Interviewer: We start with a nanobody modelled against a lysozyme from Azonexaceae.

The target sequence is: MMIDSGGAAFLAAAIIRKHEGLRLAPYFCPAGKLTVGYGHVILPHEVDLRAGVTAEEAEALMLRDLAWALYAARDVGRVLAGGQAAALASLVFNIGPEAWRGSTIRRMVMAGDMAGAAAQFSRWNKAGGKVLPGLVARRADERHYFEGDLWIG

The starting nanobody is: QVQLVESGGGLVQAGGSLTLSCVASGRTISNYDMGWFRQAPGKEREFVAAIFAGGGETNYADSVKGRFTISRDDAKNTVYLQMNSLKPEETAVYYCAAERPTPYKGSGRPYEYWGQGTQVTVSS

Backbone model:
């Protein structure tokens, strides 16, 4: 059974909360970007966020960023199962829509090669030029959800 | 699109100073995060310094903290790297890079735009 659109957003948010963690005070991420909340990179006009965020503000930022990530993940010319959409949305949330649009994984999804696409998750396991165990674990988790129609048990 | 042209490279004695400039054209850089990277022969390109759009926050590689200063002049569409107390191991091609700010961390993706580089050679 396919997860509907609302279920995909709910599942994607859960994956993101698990793997991004929550930081109320700003910090520099491994890629050197000033970050707050659930992995939100502070934009130039968001000067108030440099003082930190509440948990409620972090959630709102995450959901806003996720909405655009999910939209980009679905821009593949075919209907995705809910687990597929959630997994890809979590990936896009991490790597950004621009990297996604140029990716082999997106091209494989557009072509209907879901097995090939699943194998591509593990390619996105670096930050700052180094393989990070946290990204390795996240990509494996996302791949599991992407393939989940075979495993819903 | 954004074109980036570095200048100010050259030969300098160890302990000396050098200022690199990066002039952008095609678009204003006021809303871009700007960075300097370097690549020594036979080595991978490495991060040197970044200056973010908006508030002008900066970030430096540990190896250059206290010796290098990145700055920007948005009116001139230019980014600078002041390099003091230069060491021979800092011999490299230095690259200017730019990317638009995004709320996503972009793990592992390169900057959007790159200059062609300027050679810095530090003699002992």
């Amino acid at each position: 059974m396919m997860i509907d659109s609302g279920g995909a957003a709910f599942l994607a948010a859960a994956i993101i909360r698990k793997h991004e963690g929550l930081r109320l005070a700003p910090y520099f991420c491994p890629a050197g970007k000033l970050t707050v909340g659930y992995g939100h990179v502070i934009l130039p006009h968001e000067v108030d966020l440099r003082a930190g965020v509440t948990a409620e503000e972090a959630e709102a930022l995450m959901l806003r960023d996720l909405a655009w990530a999910l939209y980009a993940a679905r821009d593949v010319g075919r209907v995705l199962a809910g687990g597929q959409a959630a997994a890809l949305a979590s990936l896009v949330f991490n790597i950004g829509p621009e990297a996604w649009r140029g990716s082999t994984i997106r091209r494989m999804v557009m072509a209907g090669d879901m097995a090939g696409a699943a194998a591509q998750f593990s390619r996105w396991n670096k930050a700052g030029g180094k393989v990070l165990p946290g990204l390795v674990a996240r990509r494996a988790d996302e791949r599991h959800y992407f393939e989940g129609d075979l495993w819903i048990g | 699109q954004v074109q980036l042209v570095e200048s100010g490279g050259g030969l300098v004695q160890a302990g000396g100073s050098l200022t690199l400039s990066c002039v952008a054209s095609g678009r204003t850089i006021s809303n871009y995060d700007m960075g300097w990277f370097r690549q020594a022969p036979g080595k991978e390109r490495e991060f040197v310094a970044a200056i973010f759009a908006g508030g002008g926050e900066t970030n430096y590689a540990d190896s250059v903290k206290g010796r290098f200063t990145i700055s920007r002049d948005d009116a001139k569409n230019t980014v600078y790297l002041q390099m003091n107390s230069l060491k021979p191991e800092e011999t490299a091609v230095y690259y200017c890079a730019a990317e638009r700010p995004t709320p996503y961390k972009g793990s592992g993706r390169p900057y959007e735009y790159w200059g062609q580089g300027t050679q810095v050679t530090v003699s002992s």

How does it sit?

Designer: Mostly through CDR3. Numbering sequentially along each chain, with no antibody scheme, the binder's P103 forms a backbone hydrogen bond with target V41, and its Y104 lies against target D65, F93, G96 and P97. Binder E99 and K105 form salt bridges with target K33 and E20, respectively, while binder G106 and S107 hydrogen-bond to target N94. In CDR2, F52 rests on target F28, G32 and K33. All structures and outcomes here come from computation, not from measurement.

Interviewer: What does P103L do in the first round?

Designer: It is predicted to be strongly deleterious. Besides its backbone bond, the proline sits against target L43 and D65, whereas with leucine the binder cannot be placed reliably. Proline's ring restricts the backbone, so it may hold CDR3 in a shape that fits here.

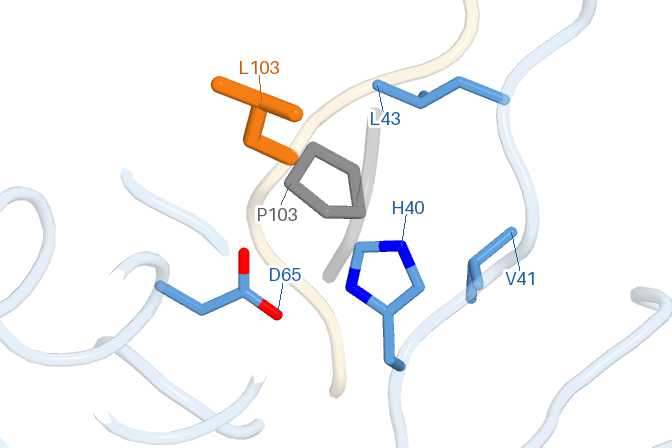
P103L is overlaid on the earlier pose near target V41, L43 and D65, with the old side chain gray, the new one orange and target residues blue. Each close-up shows one of several predicted models, with close polar atoms joined by dashes; the text counts only contacts that most of the models share.

Interviewer: And A53V, in CDR2?

Designer: The predicted effect is positive. Alanine only grazes target P44 and R50, while valine settles against P44, probably because its extra methyl groups close a gap. Binder F47 also gains contact with target G32, and binder K105 with target G39. This becomes the best design so far.

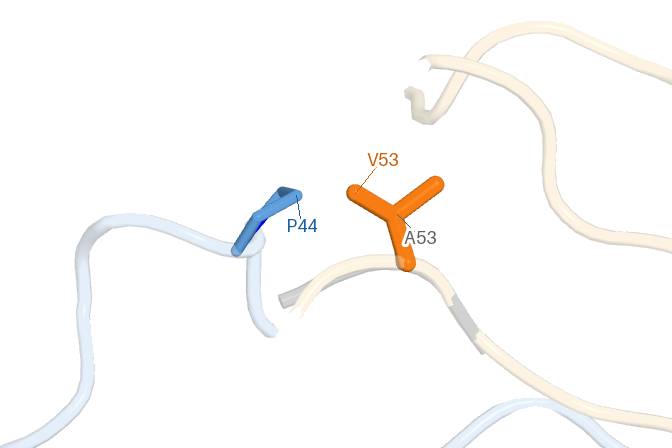
A53V is shown beside target P44.

Interviewer: What about adding G108Q and R109Y together in CDR3?

Designer: The pair is predicted to be deleterious and is dropped. Glutamine touches target K126 but lacks glycine's backbone hydrogen bond to it. Tyrosine gives up arginine's contact with target A99 and just brushes target G129. Despite new contacts with target K33, binder S107 loses its hydrogen bonds to target N94. Neither mutation can be blamed separately.

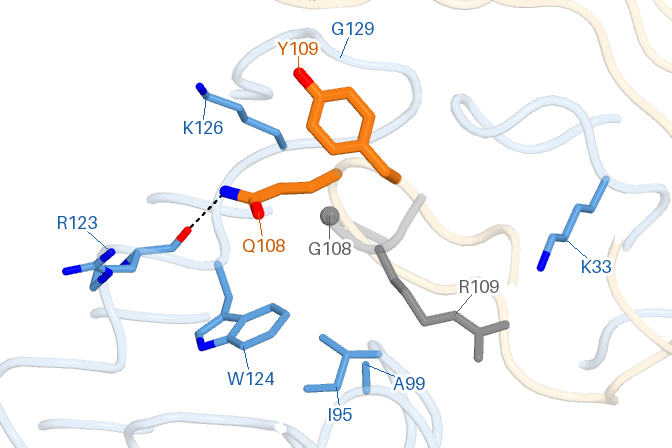
G108Q and R109Y are shown with target K33, A99, K126 and G129.

Interviewer: How does K105S fare?

Designer: Its predicted effect is negative, so lysine stays. That lysine pairs with target E20, lies along target C29, T35, G39 and V41, and makes a backbone hydrogen bond to target K33. Serine, short and uncharged, hardly reaches target V41 and N94, and apparently nothing makes up the loss in this design.

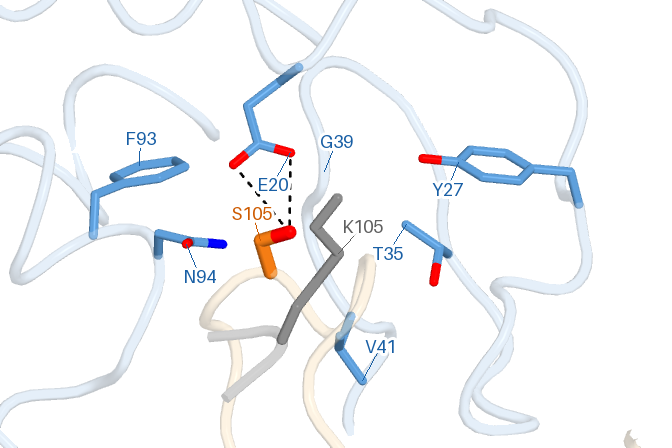
K105S is shown among target E20, T35, G39, V41 and N94.

Interviewer: And Y104V, next door?

Designer: The predicted effect is strongly negative. Tyrosine spreads across target D65, F93, G96 and P97 and hydrogen-bonds to the D65 backbone. With valine, no dependable pose emerges. A small branched side chain probably cannot span the surface that the ring covers.

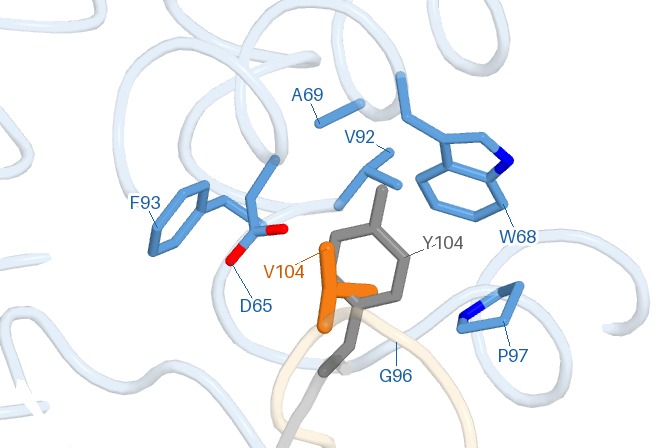
Y104V is shown with target D65, F93, G96 and P97.

Interviewer: What happens when F52L and Y104F come together?

Designer: They are predicted to be beneficial, and both join A53V in the best design so far. Leucine only skims target F28, G32 and L34, a looser fit than the old ring had. Phenylalanine at 104 loses the hydrogen bond but keeps tyrosine's packing partners and adds target W68, which binder P103 now meets too. The hydroxyl thus looks dispensable on this largely nonpolar patch, though the gain cannot be assigned to either mutation alone.

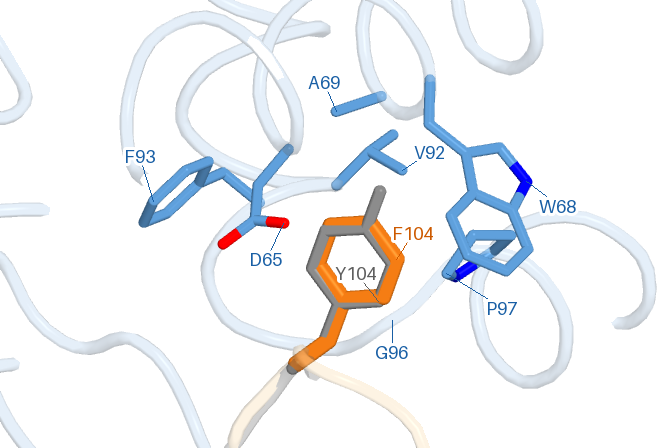
Y104F is shown with target D65, W68, F93 and P97.

Interviewer: What does P103Y do on that background?

Designer: It is predicted to be strongly deleterious. Proline bonds through its backbone to target V41 and nestles against target D65 and W68, while the tyrosine variant has no trustworthy placement. As with leucine, added bulk or a freer backbone could be responsible.

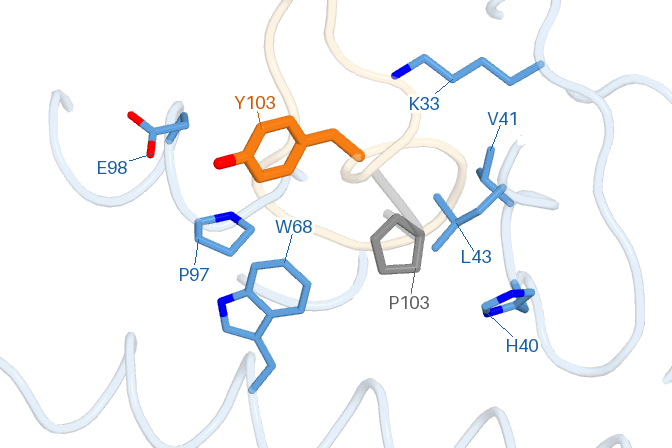
P103Y is overlaid on the earlier pose near target V41, L43 and W68.

Interviewer: And T102Y, one residue earlier?

Designer: The predicted effect is negative, so threonine remains. It only brushes target K33, V41 and L43, and tyrosine is similarly loose against target V41, L43, I95 and G96. Meanwhile binder K105 loses contact with target V41, and binder P110 its backbone hydrogen bond to target K33. The ring may disturb the loop without finding a seat.

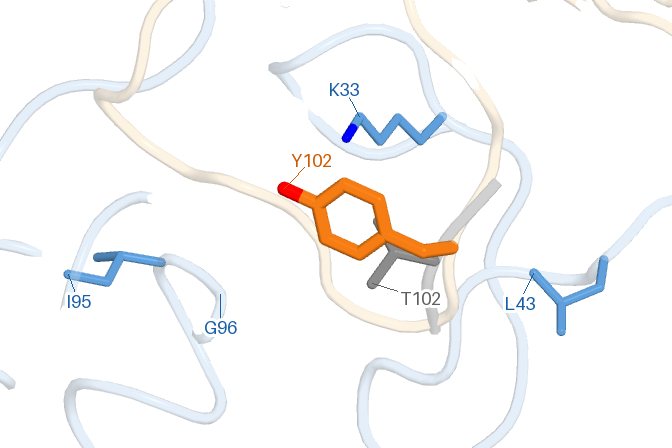
T102Y is shown with target K33, L43, I95 and G96.

Interviewer: This round combines N59F in CDR2 with S107L in CDR3. What follows?

Designer: A strongly negative predicted effect. Asparagine rests on target F28 and G32, and serine hydrogen-bonds to target N94 through both backbone and side chain. With both replaced, the pose is uncertain. Crowding or the missing hydroxyl could matter, but the two mutations cannot be disentangled.

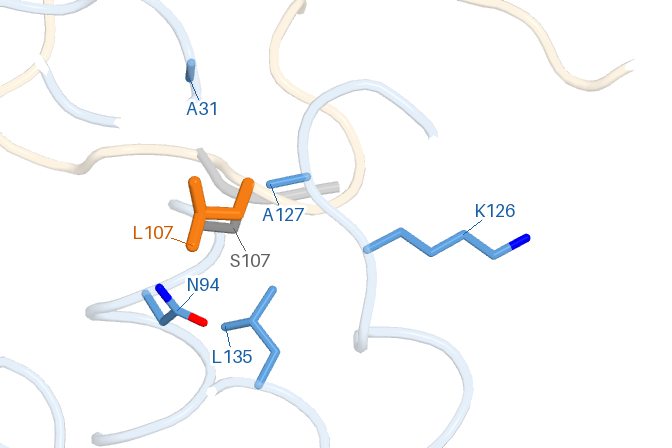
S107L is shown near target N94, K126 and L135.

Interviewer: What about L52M with P103Y?

Designer: That pair is predicted to be strongly deleterious. Beforehand, leucine lightly touches target F28, G32 and L34, and proline engages target V41, D65 and W68. Afterwards, there is no reliable arrangement to inspect. P103Y alone behaves the same way, so methionine offers no rescue, and its own effect is unknown.

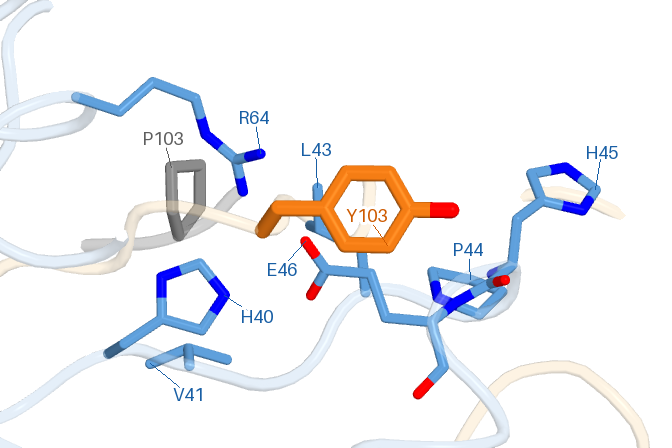
P103Y is overlaid on the earlier pose beside target H40, V41, L43 and P44.

Interviewer: K105S comes up again, now alongside L52 and F104. What is the result?

Designer: Here it is predicted to be neutral, and it is not carried forward. The salt bridge to target E20 and the packing on target C29 and V41 go, but serine rests against target N94. Among other shifts, binder D33 gains a salt bridge with target K33, which may compensate. The cost of a mutation evidently can depend on the rest of the binder.

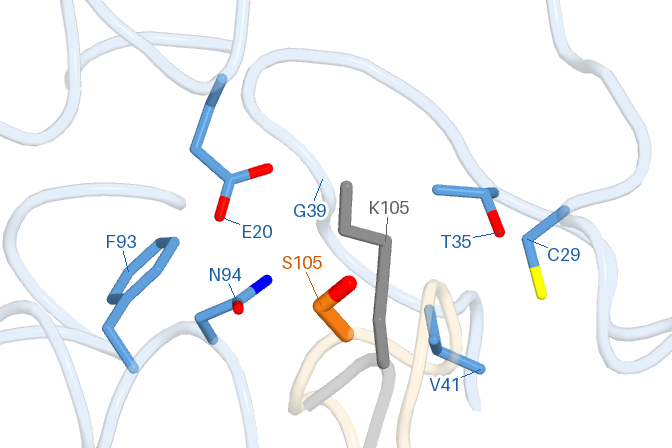
K105S is shown with target E20, C29, V41 and N94.

Interviewer: How does F104R fare?

Designer: Its predicted effect is strongly negative. Phenylalanine lies against target D65, W68, F93, G96 and P97, while arginine leaves the binder without a convincing pose. Although D65 offers an opposite charge, the patch seems to favor a nonpolar ring over a flexible charged chain.

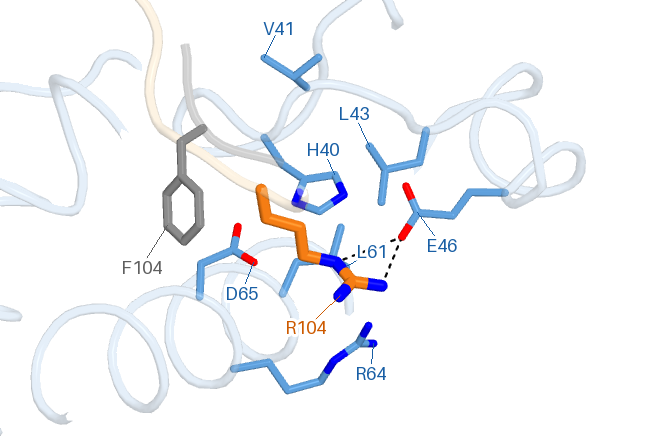
F104R is shown with target L43, E46, R64 and D65.

Interviewer: And F104V?

Designer: It too is predicted to be strongly deleterious. The ring's fit against target W68, F93 and their neighbors gives way to an unresolved placement, echoing Y104V. Being hydrophobic appears insufficient here, so size and flatness probably count.

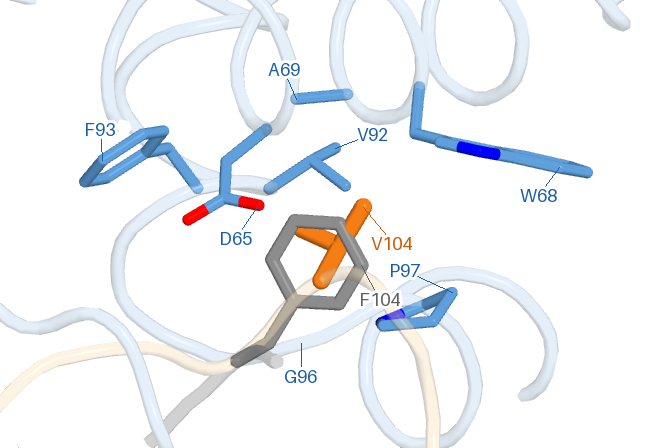
F104V is shown among target D65, W68, F93 and P97.

Interviewer: Back in CDR2, what does G54I do?

Designer: It is predicted to be strongly beneficial and enters the best design so far. Glycine has no lasting contact, whereas isoleucine reaches target I42, P44, V47 and R50, plausibly burying a mostly hydrophobic patch that was unused. Target K33 also changes partners, losing backbone hydrogen bonds with binder K105 and P110 but gaining a salt bridge with binder D33 and contact with binder L52.

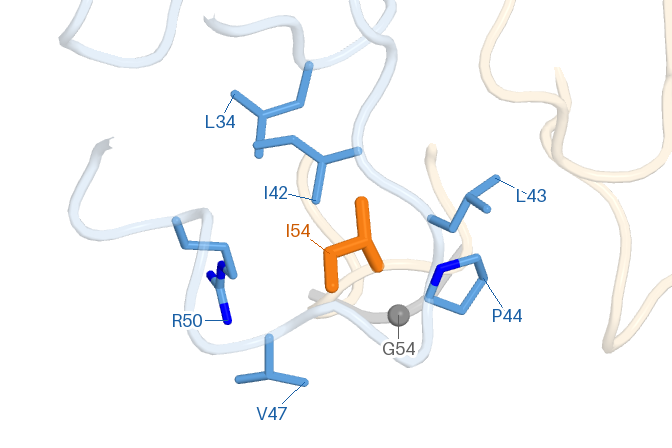
G54I is shown with target I42, P44, V47 and R50.

Interviewer: What about D33S, in CDR1?

Designer: The predicted effect is strongly negative. Aspartate lies against target K33 and pairs with its charge, while serine holds no stable contact. The backbone bonds to K33 return, but CDR2 loosens, with binder A50, L52 and I54 losing target G32, K33 and I42, respectively. The salt bridge may help seat this whole side of the binder.

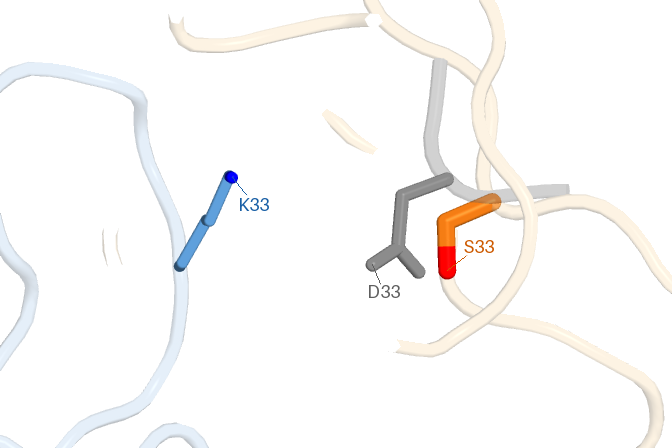
Binder mutation D33S is shown beside target K33.

Interviewer: And F104Q?

Designer: It is predicted to be strongly deleterious. Glutamine keeps contact with target F93 and P97 but not D65, W68 or G96. Binder P103 also comes away from target D65 and W68, and binder I54 from target V47. A narrower, polar side chain seems unable to support the surrounding packing as the ring does.

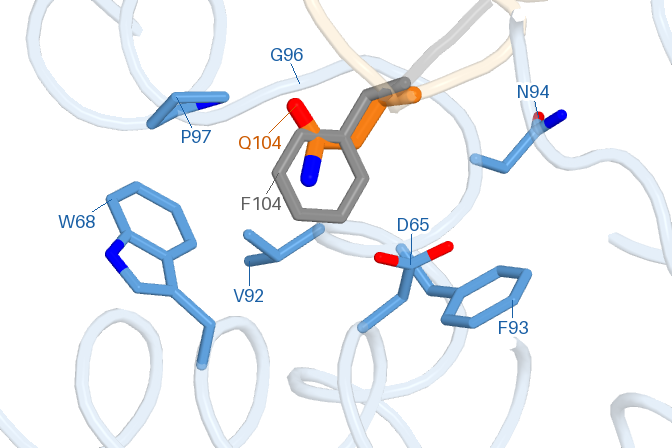
F104Q is shown with target D65, W68, F93 and P97.

Interviewer: What does N59L do?

Designer: Its predicted effect is strongly negative. Leucine touches target F28 and G32 just as asparagine does, so the local contacts do not explain it. Elsewhere, binder D33 loses target K33 and binder F47 loses target A31. Those losses may outweigh the gains, which include a salt bridge from binder R100 to target E98.

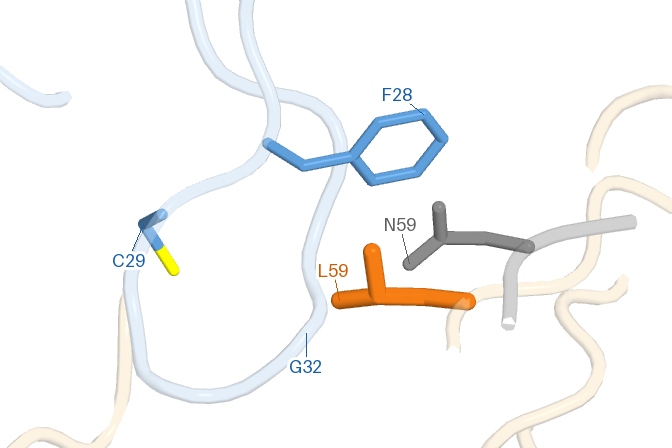
N59L is shown with target F28, C29 and G32.

Interviewer: And L52S?

Designer: It is predicted to be strongly deleterious, so leucine stays. Leucine now lies against target K33 and L34, where serine makes no sustained contact. Binder K105 regains its backbone bond to target K33, but binder D33 loses its salt bridge and binder I54 loses target V47. Leucine's nonpolar bulk may help position the target lysine for charge pairing.

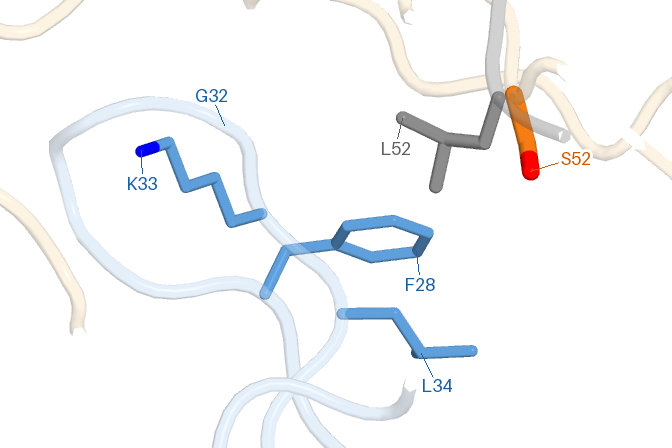
L52S is shown with target F28, G32, K33 and L34.

Interviewer: Which design is best overall?

Designer: The one carrying F52L, A53V, G54I and Y104F. It is predicted to be far better than the start, and its interface is modelled with confidence.

Its sequence is: QVQLVESGGGLVQAGGSLTLSCVASGRTISNYDMGWFRQAPGKEREFVAAILVIGGETNYADSVKGRFTISRDDAKNTVYLQMNSLKPEETAVYYCAAERPTPFKGSGRPYEYWGQGTQVTVSS

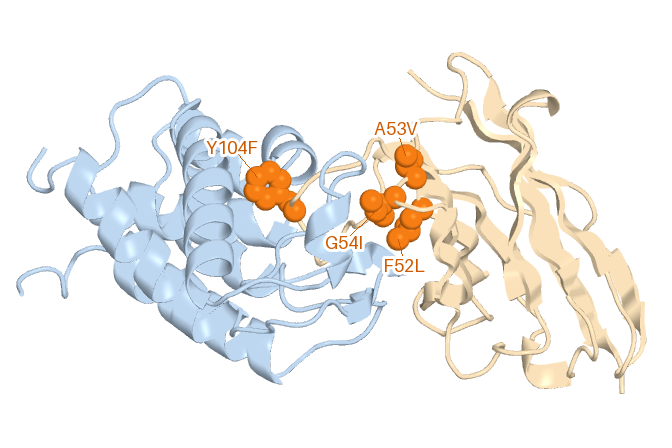
The whole final complex shows the target in pale blue and the binder in pale orange, with side chains that differ from the start as orange spheres.

Interviewer: So what does this target want from a binder?

Designer: In CDR3, the predictions favor proline at 103, with its backbone bonded to target V41, and an aromatic ring at 104 against target W68, F93 and P97. The best design also keeps small residues at 106 to 108, whose backbones bond to target N94 and K126, though the evidence there comes only from paired mutations. Binder K105 pairs with target E20, but its value depends on the background.

In CDR2, they favor nonpolar side chains: valine at 53 on target P44, leucine over serine at 52, and especially isoleucine at 54 on the patch around target I42 and V47. They also favor an acidic residue at binder position 33, joining binder E99 around target K33.

They disfavor replacing P103 with a bulky residue, putting a small, polar or charged side chain in place of the ring at 104, and introducing tyrosine at 102 or leucine at 59. Added hydrophobic bulk is predicted to help where it reaches open target surface while leaving the main loop contacts and charge pairs intact.